The target is the sporulation and cell division protein SsgA, from Streptomycetaceae.

Target sequence: MNGDRARRPVPDDVPVLRLVLKRVLEGCLRRPVRAEFRFDRDSPMVVSVALAPTRGPSVTWRIGRGLLYQGLFEESGEGRVQVWPALGREGGTAMLRLESRESSALLEVPVPPLAGWLEDTYAALPAEAELDALDWDGFVAGVLGGRRPTGEC

Starting minibinder sequence: SKELYKEYKEQFHYWATKLISAIKELAEENEERKEEAGELLDKLTDRKDATMEEVIEKANKGESAESIKLFVIQQLSNMFQLVEDFAYEDQ

The predicted pose of the binder on its target:
Amino acid sequence: MNGDRARRPVPDDVPVLRLVLKRVLEGCLRRPVRAEFRFDRDSPMVVSVALAPTRGPSVTWRIGRGLLYQGLFEESGEGRVQVWPALGREGGTAMLRLESRESSALLEVPVPPLAGWLEDTYAALPAEAELDALDWDGFVAGVLGGRRPTGEC
Amino acid sequence: SKELYKEYKEQFHYWATKLISAIKELAEENEERKEEAGELLDKLTDRKDATMEEVIEKANKGESAESIKLFVIQQLSNMFQLVEDFAYEDQ
Repeated sequence: MNGDRARRPVPDDVPVLRLVLKRVLEGCLRRPVRAEFRFDRDSPMVVSVALAPTRGPSVTWRIGRGLLYQGLFEESGEGRVQVWPALGREGGTAMLRLESRESSALLEVPVPPLAGWLEDTYAALPAEAELDALDWDGFVAGVLGGRRPTGEC
Repeated sequence: SKELYKEYKEQFHYWATKLISAIKELAEENEERKEEAGELLDKLTDRKDATMEEVIEKANKGESAESIKLFVIQQLSNMFQLVEDFAYEDQ
């Protein structure tokens, strides 16, 4: 039974987007960071962004799908994730700021491939259907527990 | 039609209120994070109220129901991100 459910990849799933981003450092230095963007129909409000720097551990961020898409065209985000179009880039580059208690990162993101990919996710699961697809019990449990659903202690 | 935007406004209000209620429950039950949860609750409430006002302004300016729908969904996504940031602060 190989249905359209999210148990394993099916034709209506959006493929993983792989990009090389640029982490902006002091003195206008930029280092490459590999990024993988994933969309899971069971968590439709967010996109998983796995970041793998040349050195150091990979980290994964859960970023609001609408927040990320909006940020490609105008400022978005009020918390630890902020996205905005880069000045002087005419919409070809956006900035992604990720802040944690231990560190922050400022990344340059190419808009055309990411916007197209996000539009593919909206074609697969339209924004107005997100709330019907959301696993509410899982979401609330995560918030009340203050931990990820897996690997907690 | 013009009445479609009201449906999007009502959907936004429903989900935003539900999200705020979840955080209120957390604030009552979790002494260690009570102050942090209260700050999040203030942000969520402010965003909800501002969004409700802006939807009405957008409708009065003649913006399309589709444009208002996208605005509402983006505001919900922003609110969900604030909650995700709170829930998974150790990322």

All structures here are predicted, and each outcome reflects a computed score for the interface rather than a measurement.

Trial 1 puts tyrosine in place of the binder's Gln75, in helix 3. The score is essentially unchanged, and the starting design remains the baseline. The glutamine has no consistent target partner, and the tyrosine variant cannot be placed reliably enough to interpret.

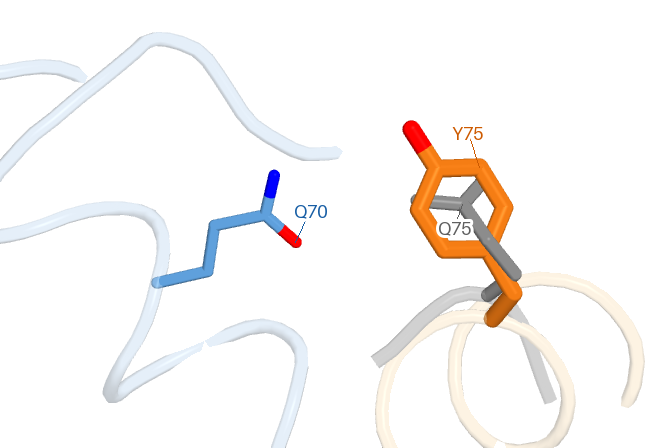
Tyrosine in place of Gln75 with target Gln70; close-ups show old side chains in gray, new ones in orange and target residues in blue. Dashes in these pictures mark polar contacts in a single prediction; the description keeps to bonds found in a majority of the models.

Trial 2 gives the binder leucine in place of Ala22, leucine in place of Glu84 and histidine in place of Tyr88. This design is superior by the score and becomes the baseline. In helix 1, Ala22 only grazes target Leu144, whereas leucine rests against target Trp136 and Val140. In helix 3, Leu84 gives up a salt bridge to target Arg62, packing instead against that residue and target Phe139. His88 meets target Trp61, where tyrosine met target Arg147. Fuller hydrophobic packing plausibly helps, though the contributions cannot be separated.

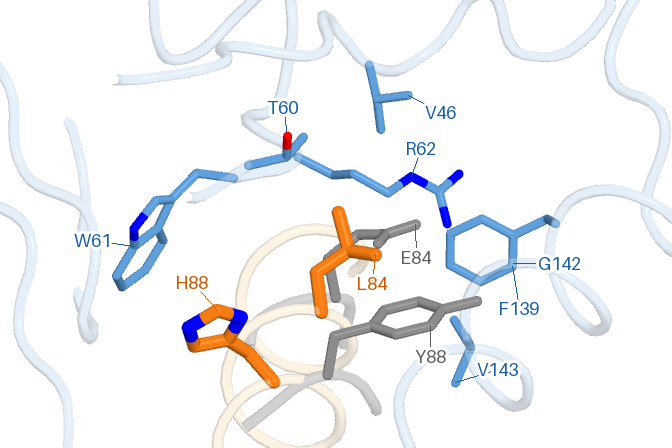
Leucine in place of Glu84 and histidine in place of Tyr88, with target Trp61, Arg62 and Phe139.

In trial 3, the binder takes histidine in place of Leu22, alanine in place of Val83 and tyrosine in place of Leu84. The result is far inferior by the score. The original side chains cover the target's Trp136, Val140, Phe139 and Arg62, but the variant has no dependable pose. Added polarity, lost bulk or crowding could each upset this largely nonpolar patch.

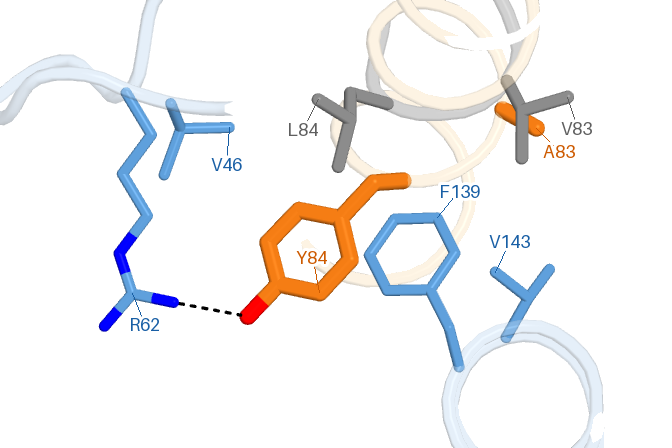
Tyrosine in place of Leu84 and alanine in place of Val83, with target Arg62, Phe139 and Val143.

Trial 4 tests methionine in place of the binder's Phe80, in helix 3. By the score it is superior, and it is the new baseline. Methionine keeps the contacts with target Met45, Leu134 and Phe139 while dropping target Trp136, and binder Lys69 gains a salt bridge to target Asp132. A flexible, unbranched chain may fit this hydrophobic pocket more comfortably than a rigid ring.

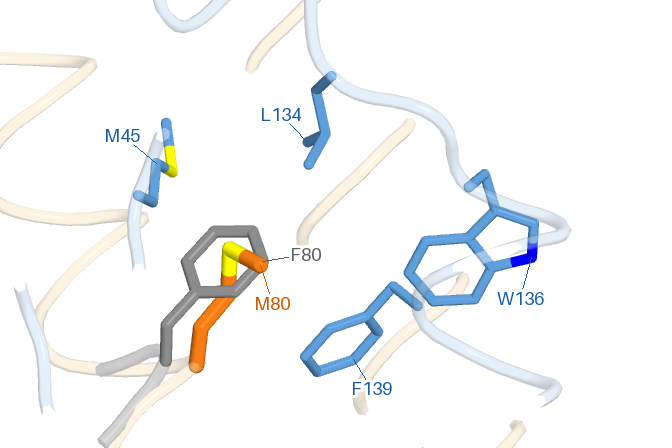
Methionine in place of Phe80, with target Met45, Leu134, Trp136 and Phe139.

Trial 5 combines methionine in place of Trp15, tyrosine in place of Lys18 and tryptophan in place of Arg33 on the binder. The score stays about level, so the baseline stands. In helix 1, Met15 retains target Leu134 and Trp136 and adds a backbone hydrogen bond, while Tyr18 keeps target Trp136 and hydrogen bonds to target Asp137. Trp33 removes a loop charge near the like-charged target Arg80 and Arg101. However, the pose shifts and binder Lys69 loses its salt bridge, so gains and losses may cancel.

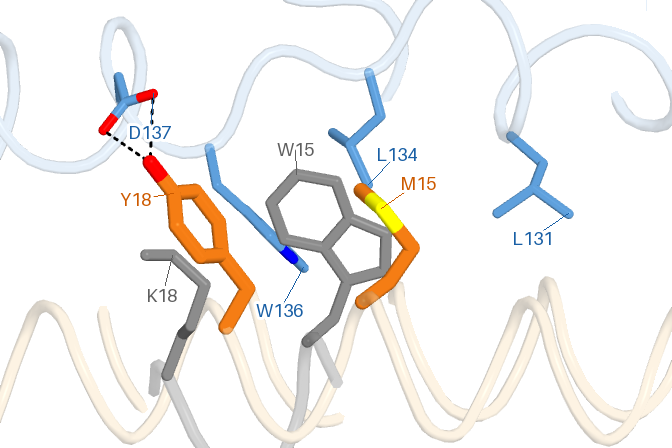
Methionine in place of Trp15 and tyrosine in place of Lys18, with target Leu134, Trp136 and Asp137.

For trial 6, the binder has valine in place of Trp15, tyrosine in place of Leu70 and asparagine in place of Ile73. It is inferior by the score. Val15 merely brushes target Leu131, and Tyr70 loses leucine's contact with target Glu128. Ile73 lies against target Glu128, Glu130 and Leu131, whereas polar asparagine scarcely reaches the surface. Thinner packing along this part of helix 3 is a possible cause.

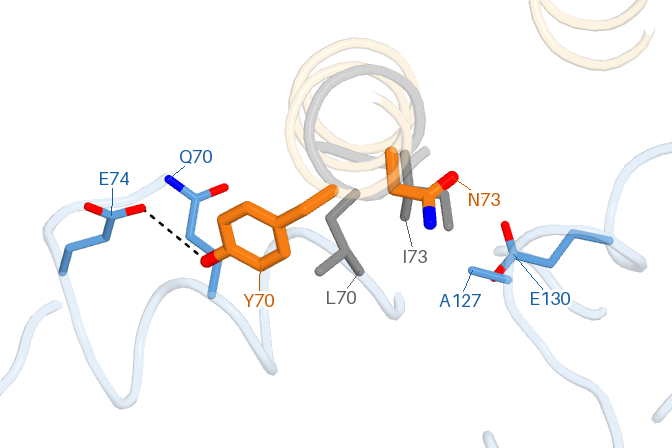
Asparagine in place of Ile73 and tyrosine in place of Leu70, with the old binder overlaid on the new pose and target Gln70, Ala127 and Glu130.

Trial 7 introduces phenylalanine in place of Lys18, serine in place of Arg33 and isoleucine in place of Met80 in the binder. The score rates this inferior to the baseline. Phe18 contacts target Val140 instead of Trp136, and Ser33 hardly meets target Arg101. Ile80 keeps target Phe139 but loses Met45 and Leu134. The shorter, branched chain may underfill the pocket, although the other mutations could share responsibility.

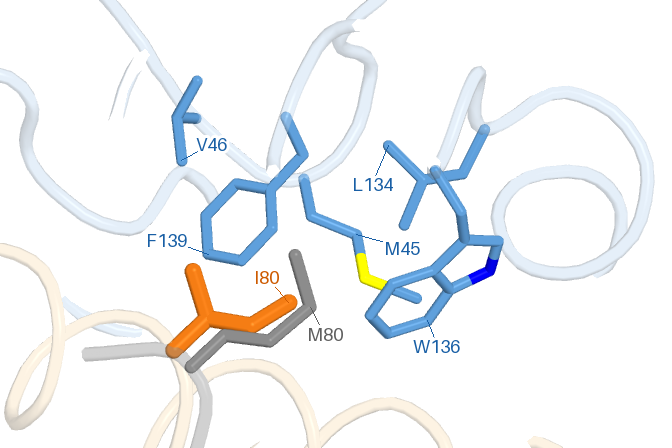
Isoleucine in place of Met80, with target Met45, Leu134 and Phe139.

In trial 8, the binder carries serine in place of Trp15, aspartate in place of Glu89 and valine in place of Asp90. It proves far inferior by the score. Glu89, late in helix 3, forms a salt bridge with target Arg80 and a hydrogen bond to the backbone of target Arg101. Aspartate makes neither, suggesting that reach matters as well as charge. Ser15 still touches target Trp136, Val90 loses only a marginal contact, and the pose shifts.

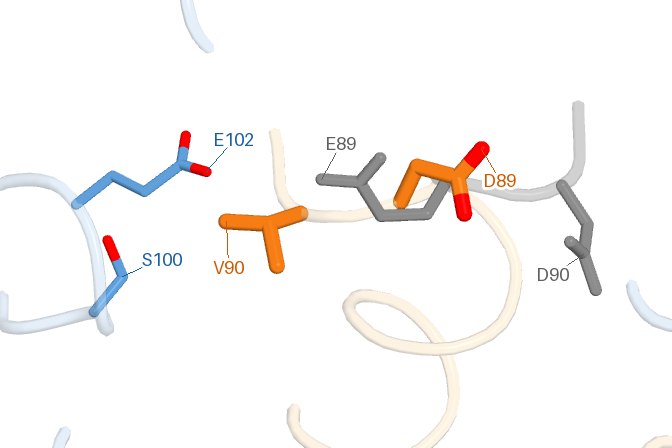
Aspartate in place of Glu89 and valine in place of Asp90, with the old binder overlaid on the new pose and target Ser100 and Glu102.

Trial 9 pairs leucine in place of the binder's Val83 with glutamine in place of its Glu89. The pair is inferior by the score. Leu83 keeps target Val143 but loses Phe139. Gln89 still lies against target Arg80 and Arg101, without the salt bridge or backbone hydrogen bond. Glutamate's length without its charge seems insufficient, though position 83 may also contribute.

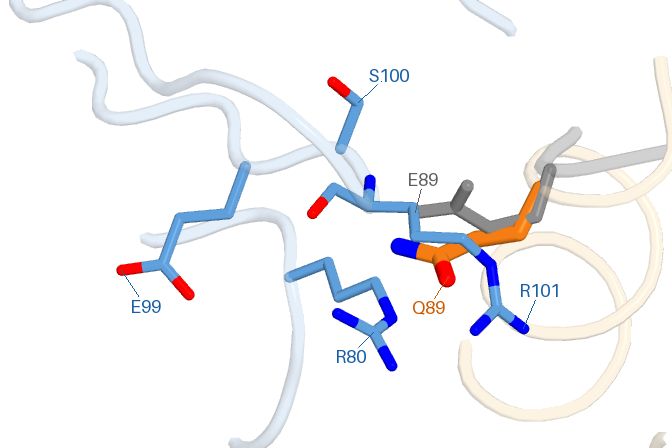
Glutamine in place of Glu89, with target Arg80, Ser100 and Arg101.

Trial 10 sets arginine in place of Leu19 and lysine in place of Glu89 on the binder. By the score, the design is far inferior. In helix 1, Arg19 keeps target Trp136 and trades Phe139 for Val140, bringing charge onto a nonpolar surface. Lys89 has no lasting contact, as expected if the target's arginines repel it, and the pose moves.

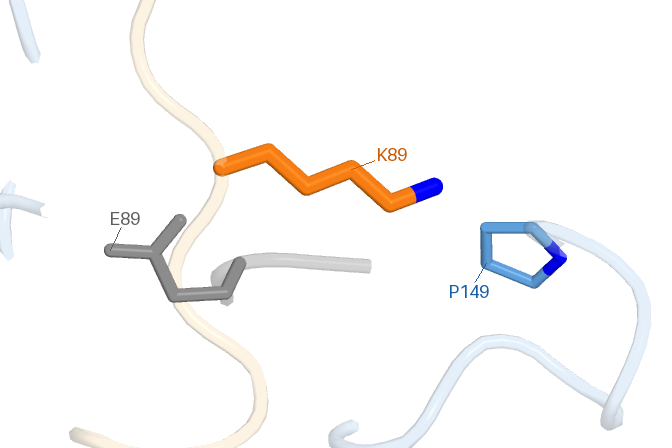
Lysine in place of Glu89, with the old binder overlaid on the new pose and target Pro149.

Trial 11 gives the binder glutamine in place of Glu29, tyrosine in place of Asn30 and arginine in place of Asn78. The combination is superior by the score and is carried forward as the baseline. Positions 29 and 30, where helix 1 ends, previously had no stable partners; both now engage target Arg147. In helix 3, Asn78 only skims target Glu78, while the longer, positive arginine forms a salt bridge with it and hydrogen bonds to the backbone of target Gly77. Either site could supply the gain.

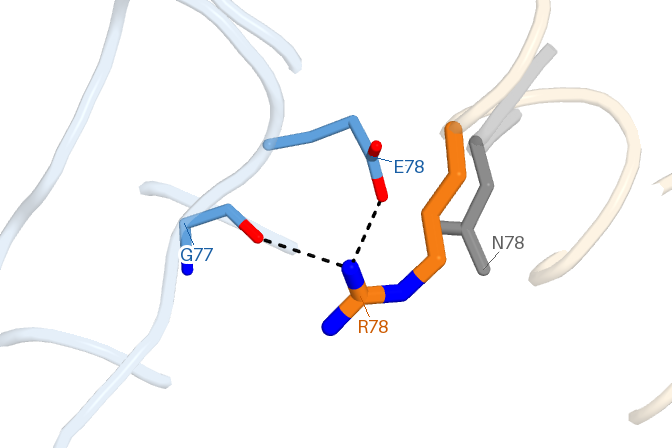
Arginine in place of Asn78, with target Gly77 and Glu78.

Trial 12 uses aspartate in place of Thr17 and phenylalanine in place of Leu82 in the binder. The score finds it superior, making it the baseline. Position 17, in helix 1, stays clear of the target. Phe82, in helix 3, rests on target Glu78 as leucine did, perhaps covering it more broadly. Binder Gln81 regains target Leu67, but the recently added contacts with target Arg147 and Gly77 fade, so the contacts do not clearly explain the improvement.

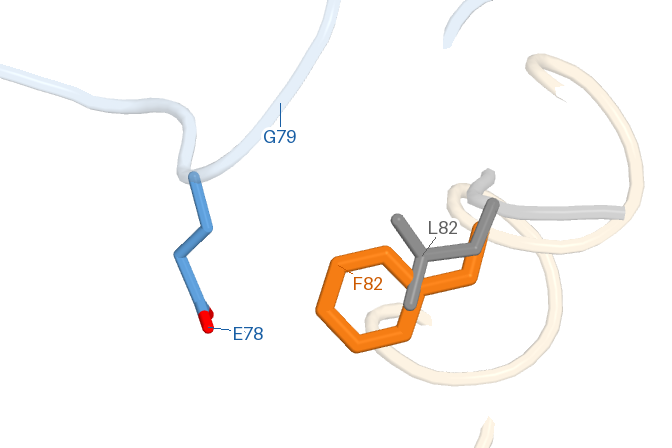
Phenylalanine in place of Leu82, with target Glu78 and Gly79.

In trial 13, the binder receives phenylalanine in place of Arg78 and glutamine in place of Leu84. This is far inferior by the score. Phe78 packs against target Leu67 and Gly77 but cannot form the salt bridge to target Glu78. Gln84 keeps target Arg62 and Phe139 while losing Val46. The mismatch may be twofold: a nonpolar ring beside an acid, and a polar amide on a hydrophobic patch.

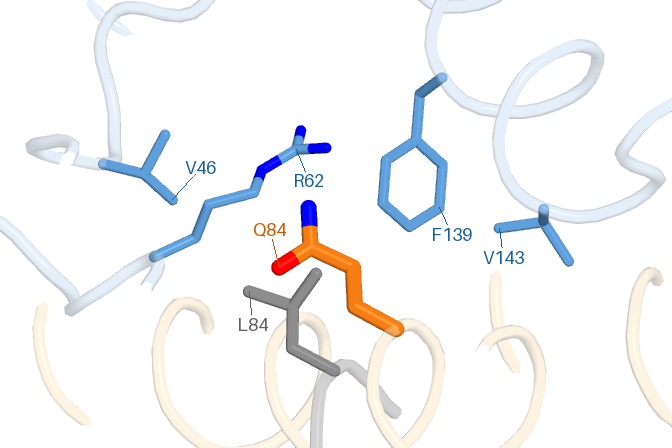
Glutamine in place of Leu84, with target Val46, Arg62 and Phe139.

Trial 14 tries glutamine in place of Glu25 and asparagine in place of Asp85 on the binder. The outcome is inferior by the score. Position 25, in helix 1, gains only a faint touch on target Pro149. In helix 3, Asp85 hydrogen bonds to the backbone of target Arg80; asparagine stays against that residue but bonds to the backbone of target Glu78 instead. A carboxylate probably suits this loop better than a neutral amide.

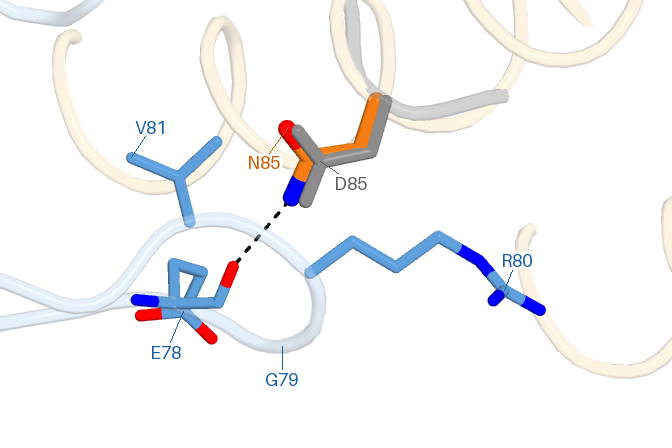
Asparagine in place of Asp85, with target Glu78, Gly79 and Arg80.

Trial 15 has glutamine in place of the binder's Asp85. The score marks it as far inferior. The backbone hydrogen bond disappears, and glutamine only grazes target Arg80 and Val81. Binder Lys69 and Arg78 also lose their salt bridges. As the sole mutation, it suggests that a short acid here helps seat the whole helix.

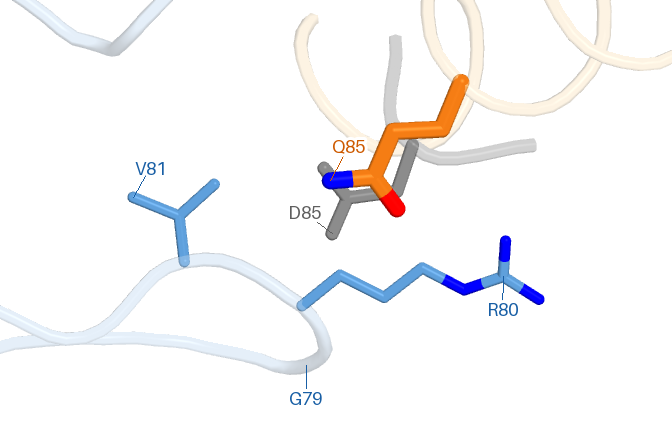
Glutamine in place of Asp85, with target Gly79, Arg80 and Val81.

Trial 16 brings the binder phenylalanine in place of Lys18, threonine in place of Glu36 and alanine in place of His88. Together they are far inferior by the score. Phe18 again leaves target Trp136 for Val140. Thr36, in helix 2, gives up a salt bridge to target Arg80, and Ala88 no longer reaches target Trp61. Several supports vanish at once, so their individual costs are unknown.

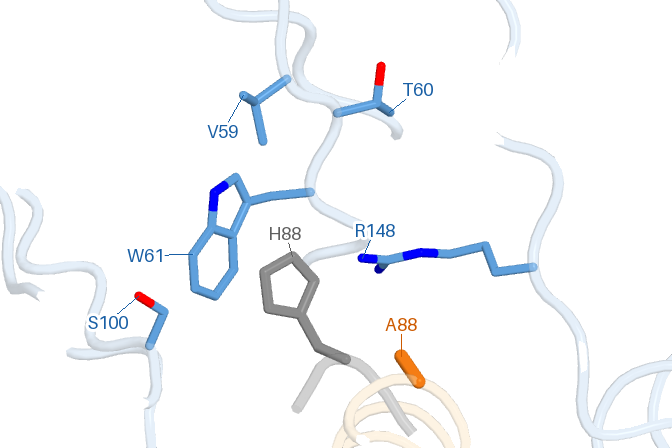
Alanine in place of His88, with target Val59, Thr60 and Trp61.

Trial 17 puts serine in place of the binder's Trp15. The score is about the same, and the baseline is kept. Serine loses target Leu134 but still touches target Trp136 and adds a hydrogen bond to it. The large ring appears dispensable, which points toward the other mutations as the causes in trials 6 and 8.

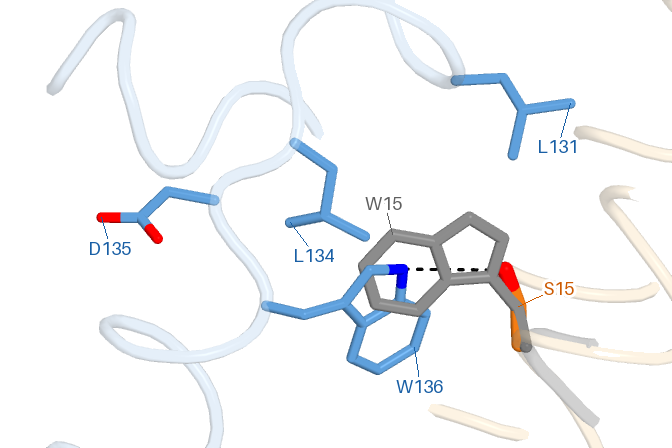
Serine in place of Trp15, with target Leu134 and Trp136.

In trial 18, the binder has alanine in place of Lys69, valine in place of Leu76 and asparagine in place of Asp85, all in helix 3. The design is inferior by the score. Ala69 loses a salt bridge to target Asp132 and a hydrogen bond to the backbone of target Glu128. Asn85 again switches from target Arg80 to Glu78. Val76 sits closer to target Met45 and Leu131 than leucine does, apparently without making up for the polar losses.

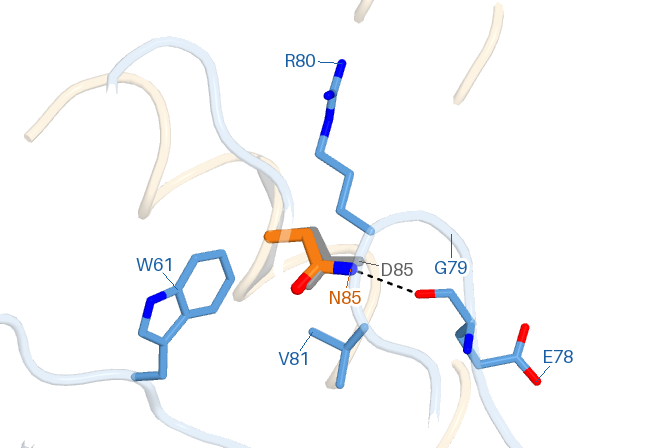
Asparagine in place of Asp85, with target Glu78, Arg80 and Val81.

The best design comes from trial 12. It has a confidently predicted interface and is far superior to the start by the score, carrying Asp17, Leu22, Gln29, Tyr30, Arg78, Met80, Phe82, Leu84 and His88.

Final sequence: SKELYKEYKEQFHYWADKLISLIKELAEQYEERKEEAGELLDKLTDRKDATMEEVIEKANKGESAESIKLFVIQQLSRMMQFVLDFAHEDQ

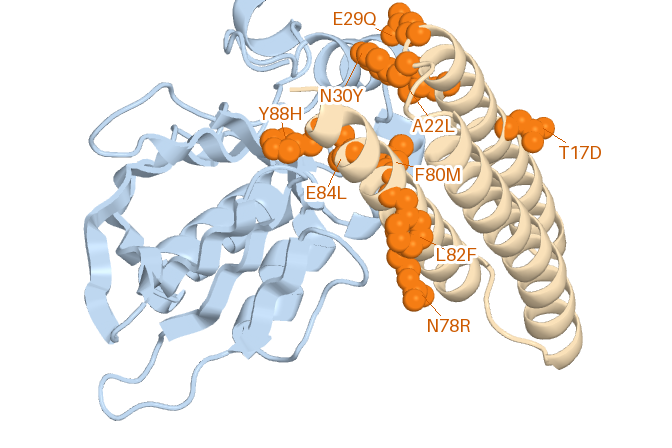
The final complex, with the target pale blue, the binder pale orange and side chains that differ from the start as orange spheres.

The predictions favor a binder that covers the target's Met45, Val46, Leu131, Leu134, Trp136, Phe139 and Val143 with nonpolar side chains. Binder Leu19, Leu22, Ile73, Met80, Val83 and Leu84 do this, with methionine outperforming phenylalanine at 80 in a direct comparison. Binder His88 rests on target Trp61, and Gln81 hydrogen bonds to the backbone of target Arg62 and Gly64. Position 15 tolerates much smaller residues.

Around that core, the predictions favor matched charges of the appropriate length: binder Asp85, Glu89 and Glu36 toward target Arg80 and its neighbor Arg101, binder Arg78 toward target Glu78, and binder Lys69 toward target Asp132. They most clearly disfavor replacing Asp85 with glutamine. On evidence from combined mutations, they also disfavor shortening, neutralizing or reversing Glu89, placing phenylalanine at 18, and putting polar or charged residues at the binder's hydrophobic positions 19, 22, 73 and 84.